# Substitutions in a minibinder against a CDC48 N-terminal subdomain protein

Target, a CDC48 N-terminal subdomain-containing protein from the TACK group: MFDPISFIVGLPIKESKEKRSITLDSYAMTLLGVKEGDVVYATKGERFGILYSPEIELRVIGALPQDKGKKIVRLTSDVEEFRPGDTILVYTKS

Starting minibinder, 94 residues: SRHLHNQASYPVQVVIALLKRELQNPKLSERDRRYIRRLIRRLRRAMDRDLREAERLMEMAYNLFKRVGNRPDMEMVEDVLEHYREAAREIEAQ

In silico complex, binder last:
């Protein structure tokens, strides 16, 4: 059963050594029951119960301080499946 | 707008998640368990519909966490209330 949370994708993190990663603030981590280093899954969205984009696996890193409470996420630059401004669903599988 | 309403609902969702997590505490009295379940129901009902009631209920959650000695969750609720009040003020100004 999915328990997805909707986020807006911000500008990518350009200078991170991390790969295939997503920033989550402490609120998002609380909602998803995850911490830094854990894995989450993301997709561009669901319409009428149908996922219409590929699901990708991402590792959690901490959000920039200015992003706290904004309900936005940032992706490492190697994540090309989503673009800034996209609405994505983020969830866990456990 | 929709983004601003998401910023208001995000703190409420966090408080609900914290209350659900507190229900896993085996040391809670039955009276406190009933109180927490009632807070969750009322928060769900107020979310996105009654900004002032949602704020009042989150303040009650703060006092609950203070009473039961759950300082980390008490502090998280205080933090989310700050963000909530900012978002609610902006919604009311429209």
């Amino acid at each position: 059963m999915f328990d997805p949370i909707s986020f807006i994708v911000g500008l990518p993190i350009k200078e991170s050594k991390e790969k295939r990663s997503i920033t989550l603030d402490s609120y998002a981590m609380t909602l998803l029951g995850v911490k830094e280093g854990d894995v989450v899954y993301a997709t561009k969205g669901e319409r009428f119960g149908i996922l219409y984009s590929p699901e990708i696996e991402l590792r959690v890193i901490g959000a920039l301080p200015q992003d706290k409470g904004k309900k936005i996420v940032r992706l490492t630059s190697d994540v090309e499946e989503f673009r800034p401004g996209d609405t994505i669903l983020v969830y866990t599988k456990s | 707008s929709r983004h601003l309403h998401n910023q208001a609902s995000y703190p409420v969702q966090v408080v609900i998640a914290l209350l659900k997590r507190e229900l896993q505490n085996p040391k809670l009295s039955e009276r406190d368990r009933r109180y927490i379940r009632r807070l969750i129901r009322r928060l769900r009902r107020a979310m996105d519909r009654d900004l002032r009631e949602a704020e009042r209920l989150m303040e009650m959650a703060y006092n609950l966490f203070k009473r039961v000695g759950n300082r980390p969750d008490m502090e998280m609720v205080e933090d989310v209330l700050e963000h909530y009040r900012e978002a609610a003020r902006e919604i009311e100004a429209q």

The site comprised a helical stretch of the target bearing Tyr27, Ala28, Thr30 and Leu31, along with the loop residues Asp25 and Lys68 through Lys71. From binder helix 1, Tyr10 lay against both helix and loops, Val14 met target Tyr27 and Leu31, and Leu18 met target Thr30. From binder helix 4, Met76, Asp79, Val80 and His83 gathered around target Tyr27.

Each mutant carried one substitution and was compared with its parent, the best design up to that point. All structures and binding effects were computed, not measured, and may be mistaken.

## 1. Y10W

With Y10W, the binder's predicted hold on the target loosened greatly. Binder Tyr10 had hydrogen-bonded to target Asp25 and the Ala28 backbone. Tryptophan kept the Asp25 bond and reached target Ile5 and Lys70, but lost the bond to Ala28. Binder Asp79 also lost its backbone bond to target Tyr27, and binder His83 its packing. The larger ring probably unsettled the fit of both helices.

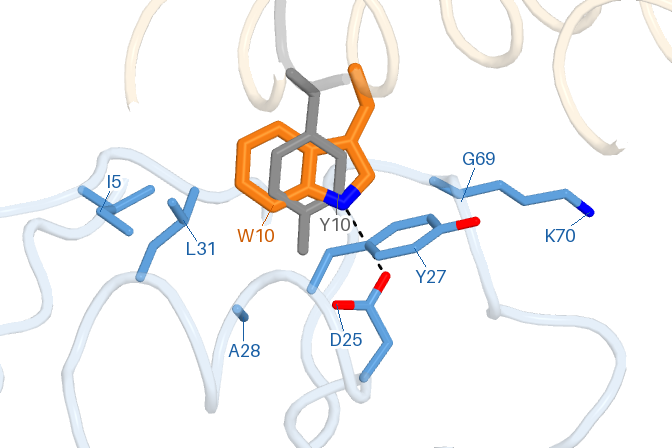
Y10W, with the old side chain in gray, the new one in orange and target residues, including Asp25, Tyr27 and Ala28, in blue. Each close-up shows one of several predicted models, with close polar atoms joined by dashes; the description keeps to bonds found in a majority of the models.

## 2. V80D

The V80D mutant showed sharply reduced binding in the prediction. On binder helix 4, Val80 had rested against target Tyr27, which aspartate only grazed. The substitution removed a nonpolar contact and likely put a charge where it was poorly hydrated.

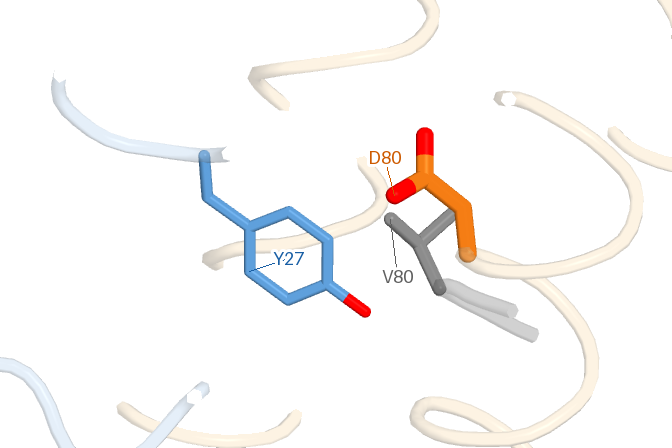
V80D beside target Tyr27.

## 3. A87V

For A87V, modelled binding was stronger than the parent's, and the substitution was carried forward. Neither alanine nor valine at this helix 4 position made a lasting target contact. Elsewhere, binder Val14 gained target Thr30, and binder His83 shifted its packing from target Lys68 to Gly69. Valine may have adjusted how the helices sat, but no direct contact explained the gain.

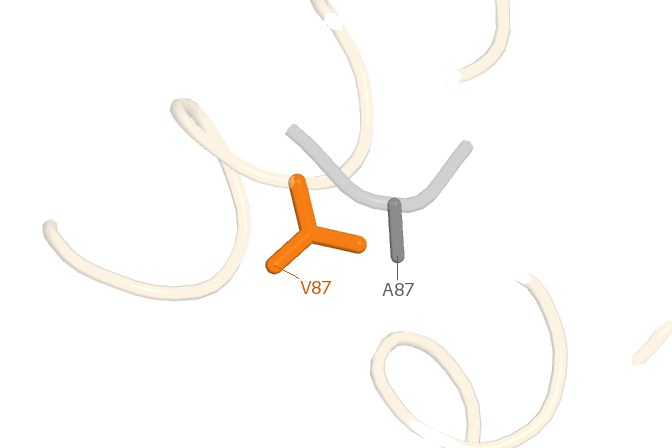
A87V, with no target residue near enough to be drawn.

## 4. N6R

Computed binding for N6R was essentially unaltered, so the parent stayed. Asn6, on binder helix 1, had no regular partner on the target. Arginine reached target Ile8 but also brought its positive charge near target Lys71, and the added packing and repulsion may have offset each other.

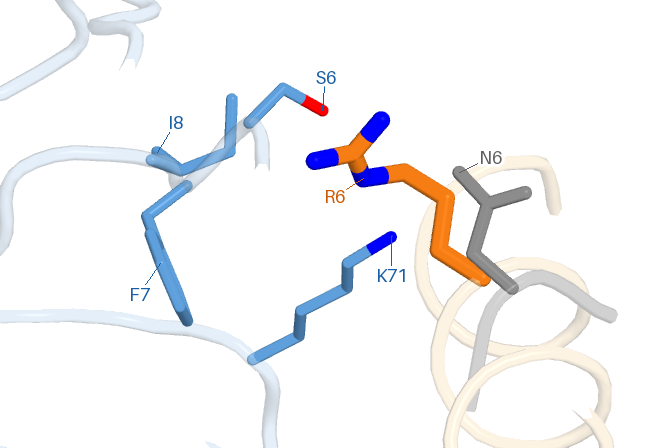
N6R with target Ser6, Phe7, Ile8 and Lys71.

## 5. Y84H

Set against the parent, Y84H was about equal in predicted binding and was not kept. Neither ring engaged the target steadily from this helix 4 position. Binder His3 gained a hydrogen bond to the target Lys70 backbone while binder Val14 lost target Thr30, an exchange with no evident net benefit.

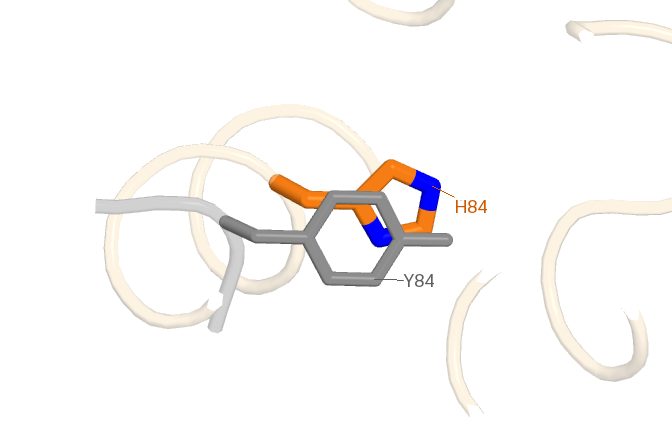
Y84H, with no target residue within drawing range.

## 6. A17K

With A17K, the binder's modelled hold tightened, and this mutant became the parent. Ala17, on binder helix 1, had scarcely reached target Leu31. Lysine packed against that leucine and hydrogen-bonded to its backbone. The gain plausibly came from a side chain long enough to bridge the gap, with a nonpolar stem for packing and an amino group for bonding.

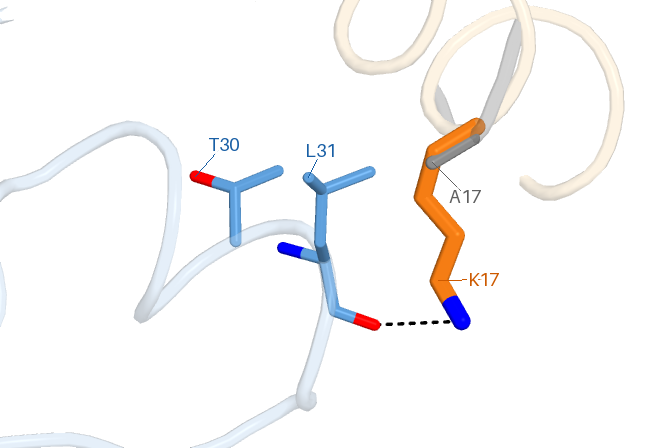
A17K with target Thr30 and Leu31.

## 7. R37K

The R37K mutant showed practically unchanged predicted binding and was set aside. The position lay on binder helix 2, where neither arginine nor lysine made sustained contact with the target. Preserving a positive charge outside the interface presumably disturbed little.

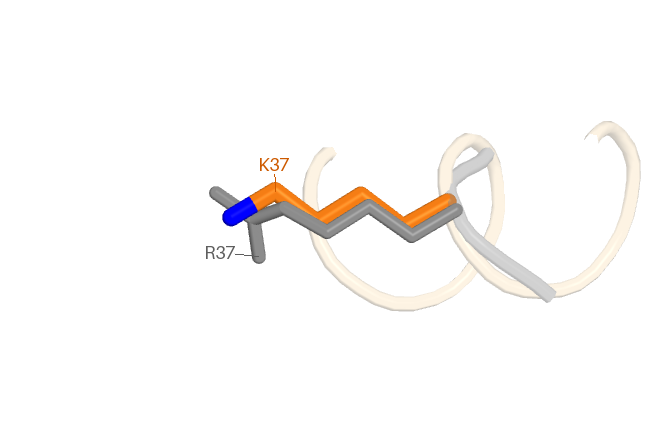
R37K, with no target residue close enough to appear.

## 8. H5N

For H5N, computed binding was on par with that of the parent, which was retained. Although position 5 belonged to binder helix 1, neither histidine nor asparagine held a target contact there, consistent with the neutral result.

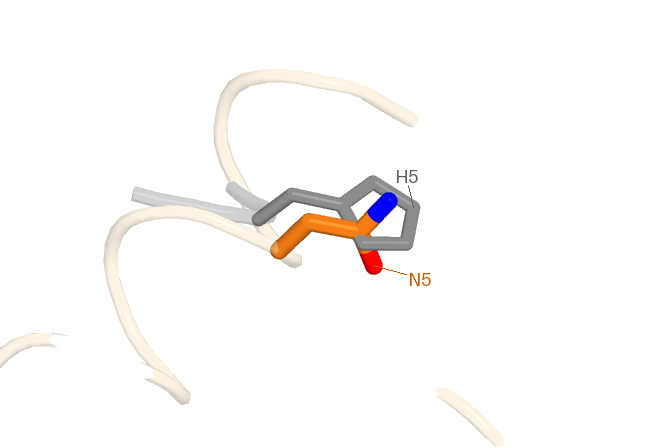
H5N, shown without target residues because none lay nearby.

## 9. V14T

The prediction for V14T was weaker binding, and valine stayed. Binder Val14 had packed against target Tyr27, Thr30 and Leu31. Threonine, similar in shape but with a hydroxyl in place of a methyl, lost Leu31, suggesting that this patch preferred a nonpolar partner. Binder Asp79 also lost its backbone bond to target Tyr27. New contacts from binder Lys17 to target Thr30 and binder Met76 to target Ser26 did not make up the difference.

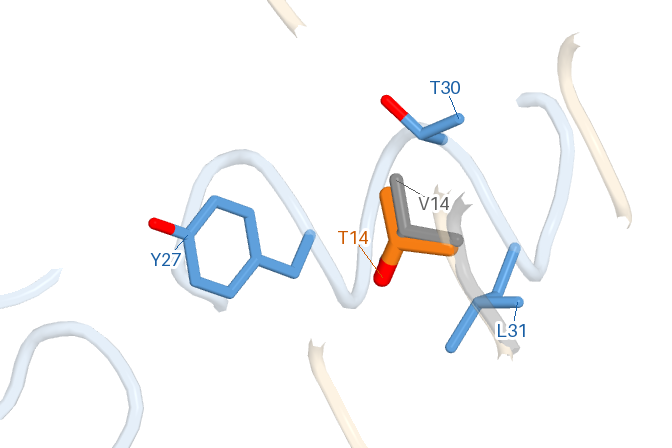
V14T among target Tyr27, Thr30 and Leu31.

## 10. V14I

Compared with the parent, V14I was far inferior in modelled binding and was dropped. Isoleucine kept target Tyr27 and Leu31 but lost Thr30. Binder Tyr10 also parted from target Phe7, and binder Lys17 lost its bond to the target Leu31 backbone. The extra carbon may have displaced helix 1. Together with V14T, this suggested that the position needed both the size and the nonpolar surface of valine.

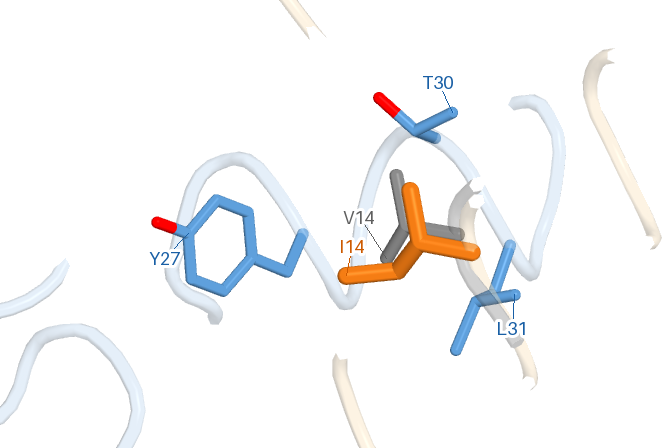
V14I with target Tyr27, Thr30 and Leu31.

## 11. Y10W

With Y10W, now on a parent carrying A87V and A17K, the predicted hold again loosened greatly, and tyrosine remained. Tryptophan preserved most of the packing and added target Ile5, but this time lost the hydrogen bonds to both target Asp25 and the Ala28 backbone. Binder Gln7 also came away from target Lys70. In both backgrounds, more aromatic surface seemed a poor trade for the shape and hydroxyl of tyrosine.

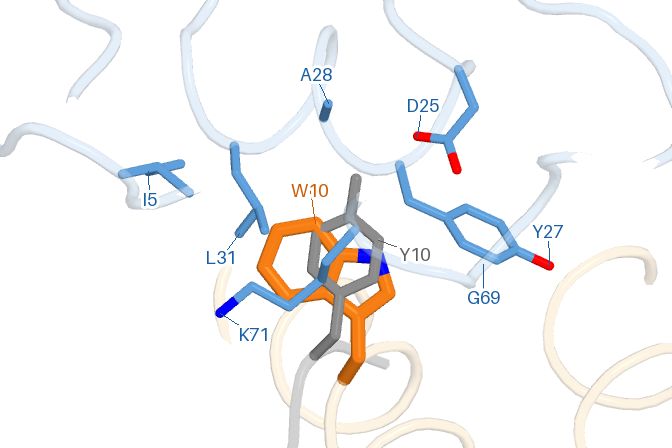
Y10W with target residues including Ile5, Asp25, Ala28 and Leu31.

## 12. L18E

The L18E mutant showed greatly reduced computed binding and was discarded. Leu18, on binder helix 1, had leaned on target Thr30, which glutamate hardly met. Target Tyr27 also lost its contact with binder Met76 and its bond to the binder Asp79 backbone. Binder Gln7 gained a bond to the target Lys70 backbone and binder Gln13 reached target Leu31, but replacing a hydrophobic side chain with a charged one apparently cost much more.

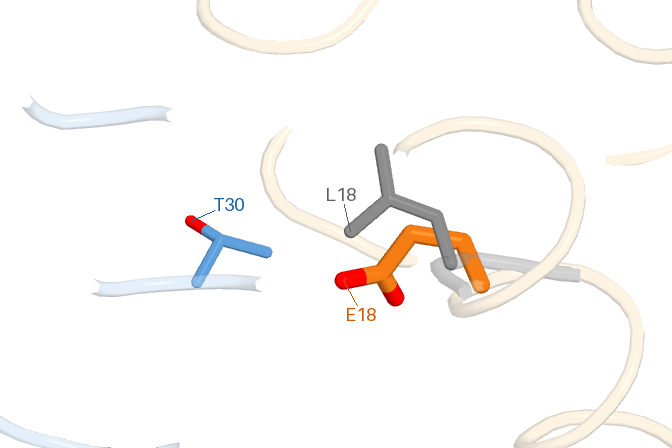
L18E next to target Thr30.

## 13. D79P

For D79P, expected binding was far weaker than the parent's, so aspartate stayed. Asp79, on binder helix 4, had hydrogen-bonded to target Tyr27 through both backbone and side chain and formed a salt bridge with target Lys68. Proline made none of these bonds and only brushed Tyr27. Binder Tyr10 also lost target Phe7, and binder Met76 lost target Tyr27. Proline can distort a helix, so lost bonds and backbone strain were both possible causes.

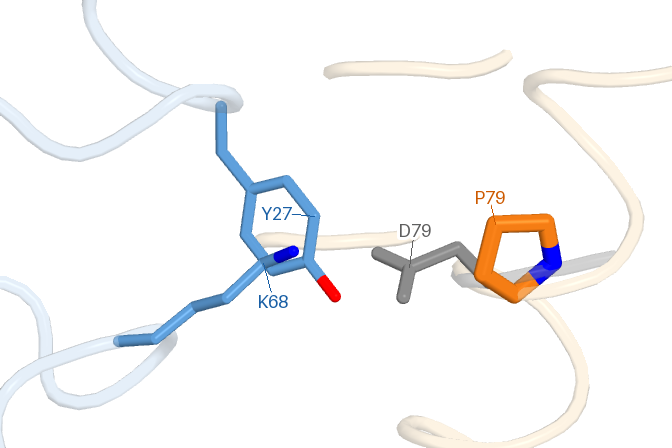
D79P with target Tyr27 and Lys68.

## 14. H3W

The computation for H3W gave roughly unaltered binding, and the substitution was not adopted. In this parent, His3, near the start of binder helix 1, hydrogen-bonded to the target Lys70 backbone. Tryptophan formed no persistent contact, which suggested that this peripheral bond contributed little.

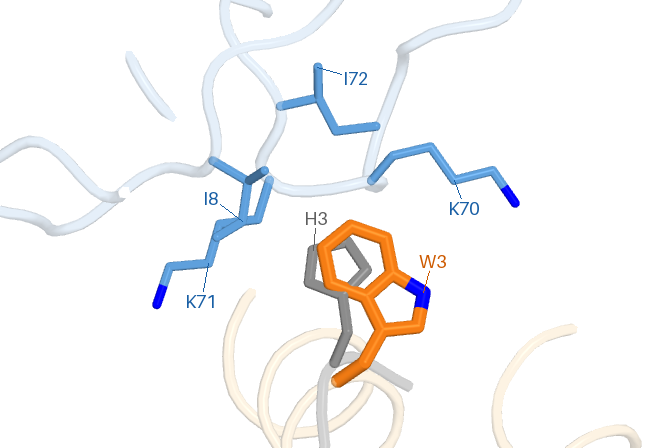
H3W with target Ile8, Lys70, Lys71 and Ile72.

## 15. D79V

Set against the parent, D79V was far inferior in predicted binding and was rejected. Like proline, valine gave up the hydrogen bonds to target Tyr27 and the salt bridge to target Lys68, and the same contacts of binder Tyr10 and Met76 disappeared. Because valine is much less disruptive to a helix, the missing aspartate interactions were the likelier explanation for both results.

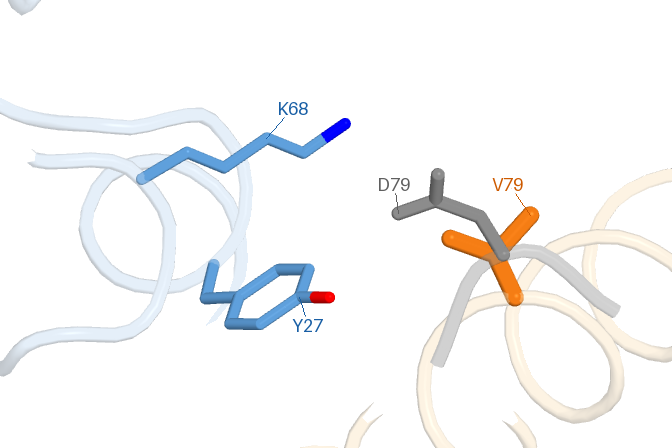
D79V beside target Tyr27 and Lys68.

## 16. P11H

With P11H, the binder's computed hold tightened, and the substitution was kept. Pro11, on binder helix 1, had only skimmed target Tyr27, whereas histidine packed against both Tyr27 and Gly69. Binder Gln7 gained a bond to the target Lys70 backbone, and binder Lys17 reached target Thr30. Binder His83 traded its packing on target Tyr27 and Gly69 for a hydrogen bond to Tyr27. The new ring contacts, the removal of a helical proline, or both may have helped.

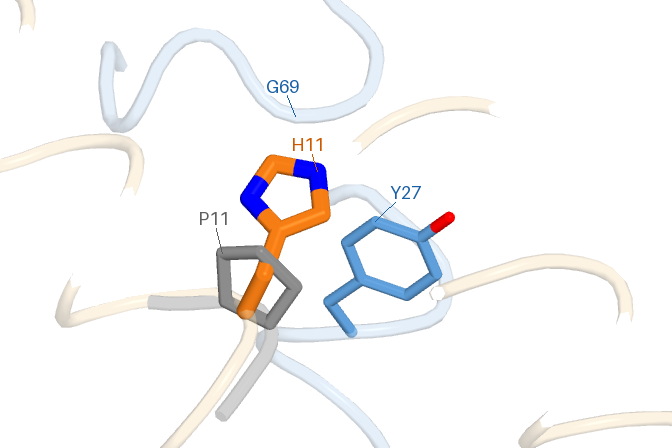
P11H with target Tyr27 and Gly69.

## The final design and what the target favored

The best design combined A87V, A17K and P11H. It was predicted to bind far better than the starting design, and its interface was modelled with confidence.

Final sequence: SRHLHNQASYHVQVVIKLLKRELQNPKLSERDRRYIRRLIRRLRRAMDRDLREAERLMEMAYNLFKRVGNRPDMEMVEDVLEHYREVAREIEAQ

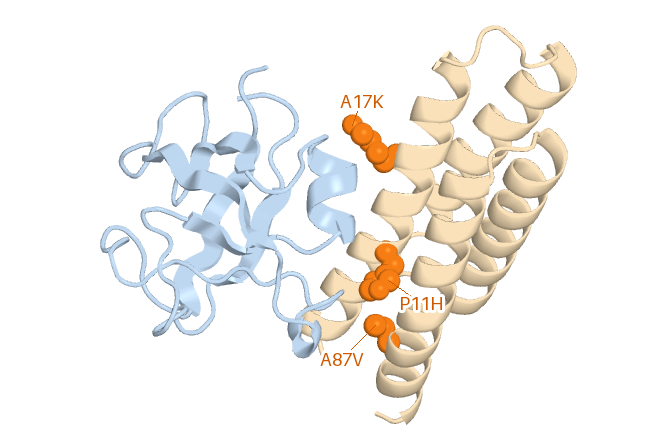
The final complex, with the target in pale blue, the binder in pale orange and side chains changed from the start as orange spheres.

The predictions favored a binder that enclosed target Tyr27 between helices 1 and 4, with polar anchors on each. At binder position 10 they preferred tyrosine, bonded to target Asp25 and the Ala28 backbone. At position 79 they preferred aspartate, engaging target Tyr27 and Lys68. Nonpolar support came from binder Val14 and Val80, with the untested Met76 and His83 alongside. Leucine was also much preferred to glutamate at binder position 18, although it was not among the final design's direct contacts.

Predicted binding improved when binder side chains extended marginal contacts, as His11 did at target Tyr27 and Lys17 did at target Leu31. Valine at binder position 87 seemed to help indirectly, while the substitutions tried at positions 3, 5, 6, 37 and 84 made little difference. The predictions argued against tryptophan at binder position 10, a larger or more polar residue at 14, acidic side chains at 18 and 80, and giving up the aspartate at 79.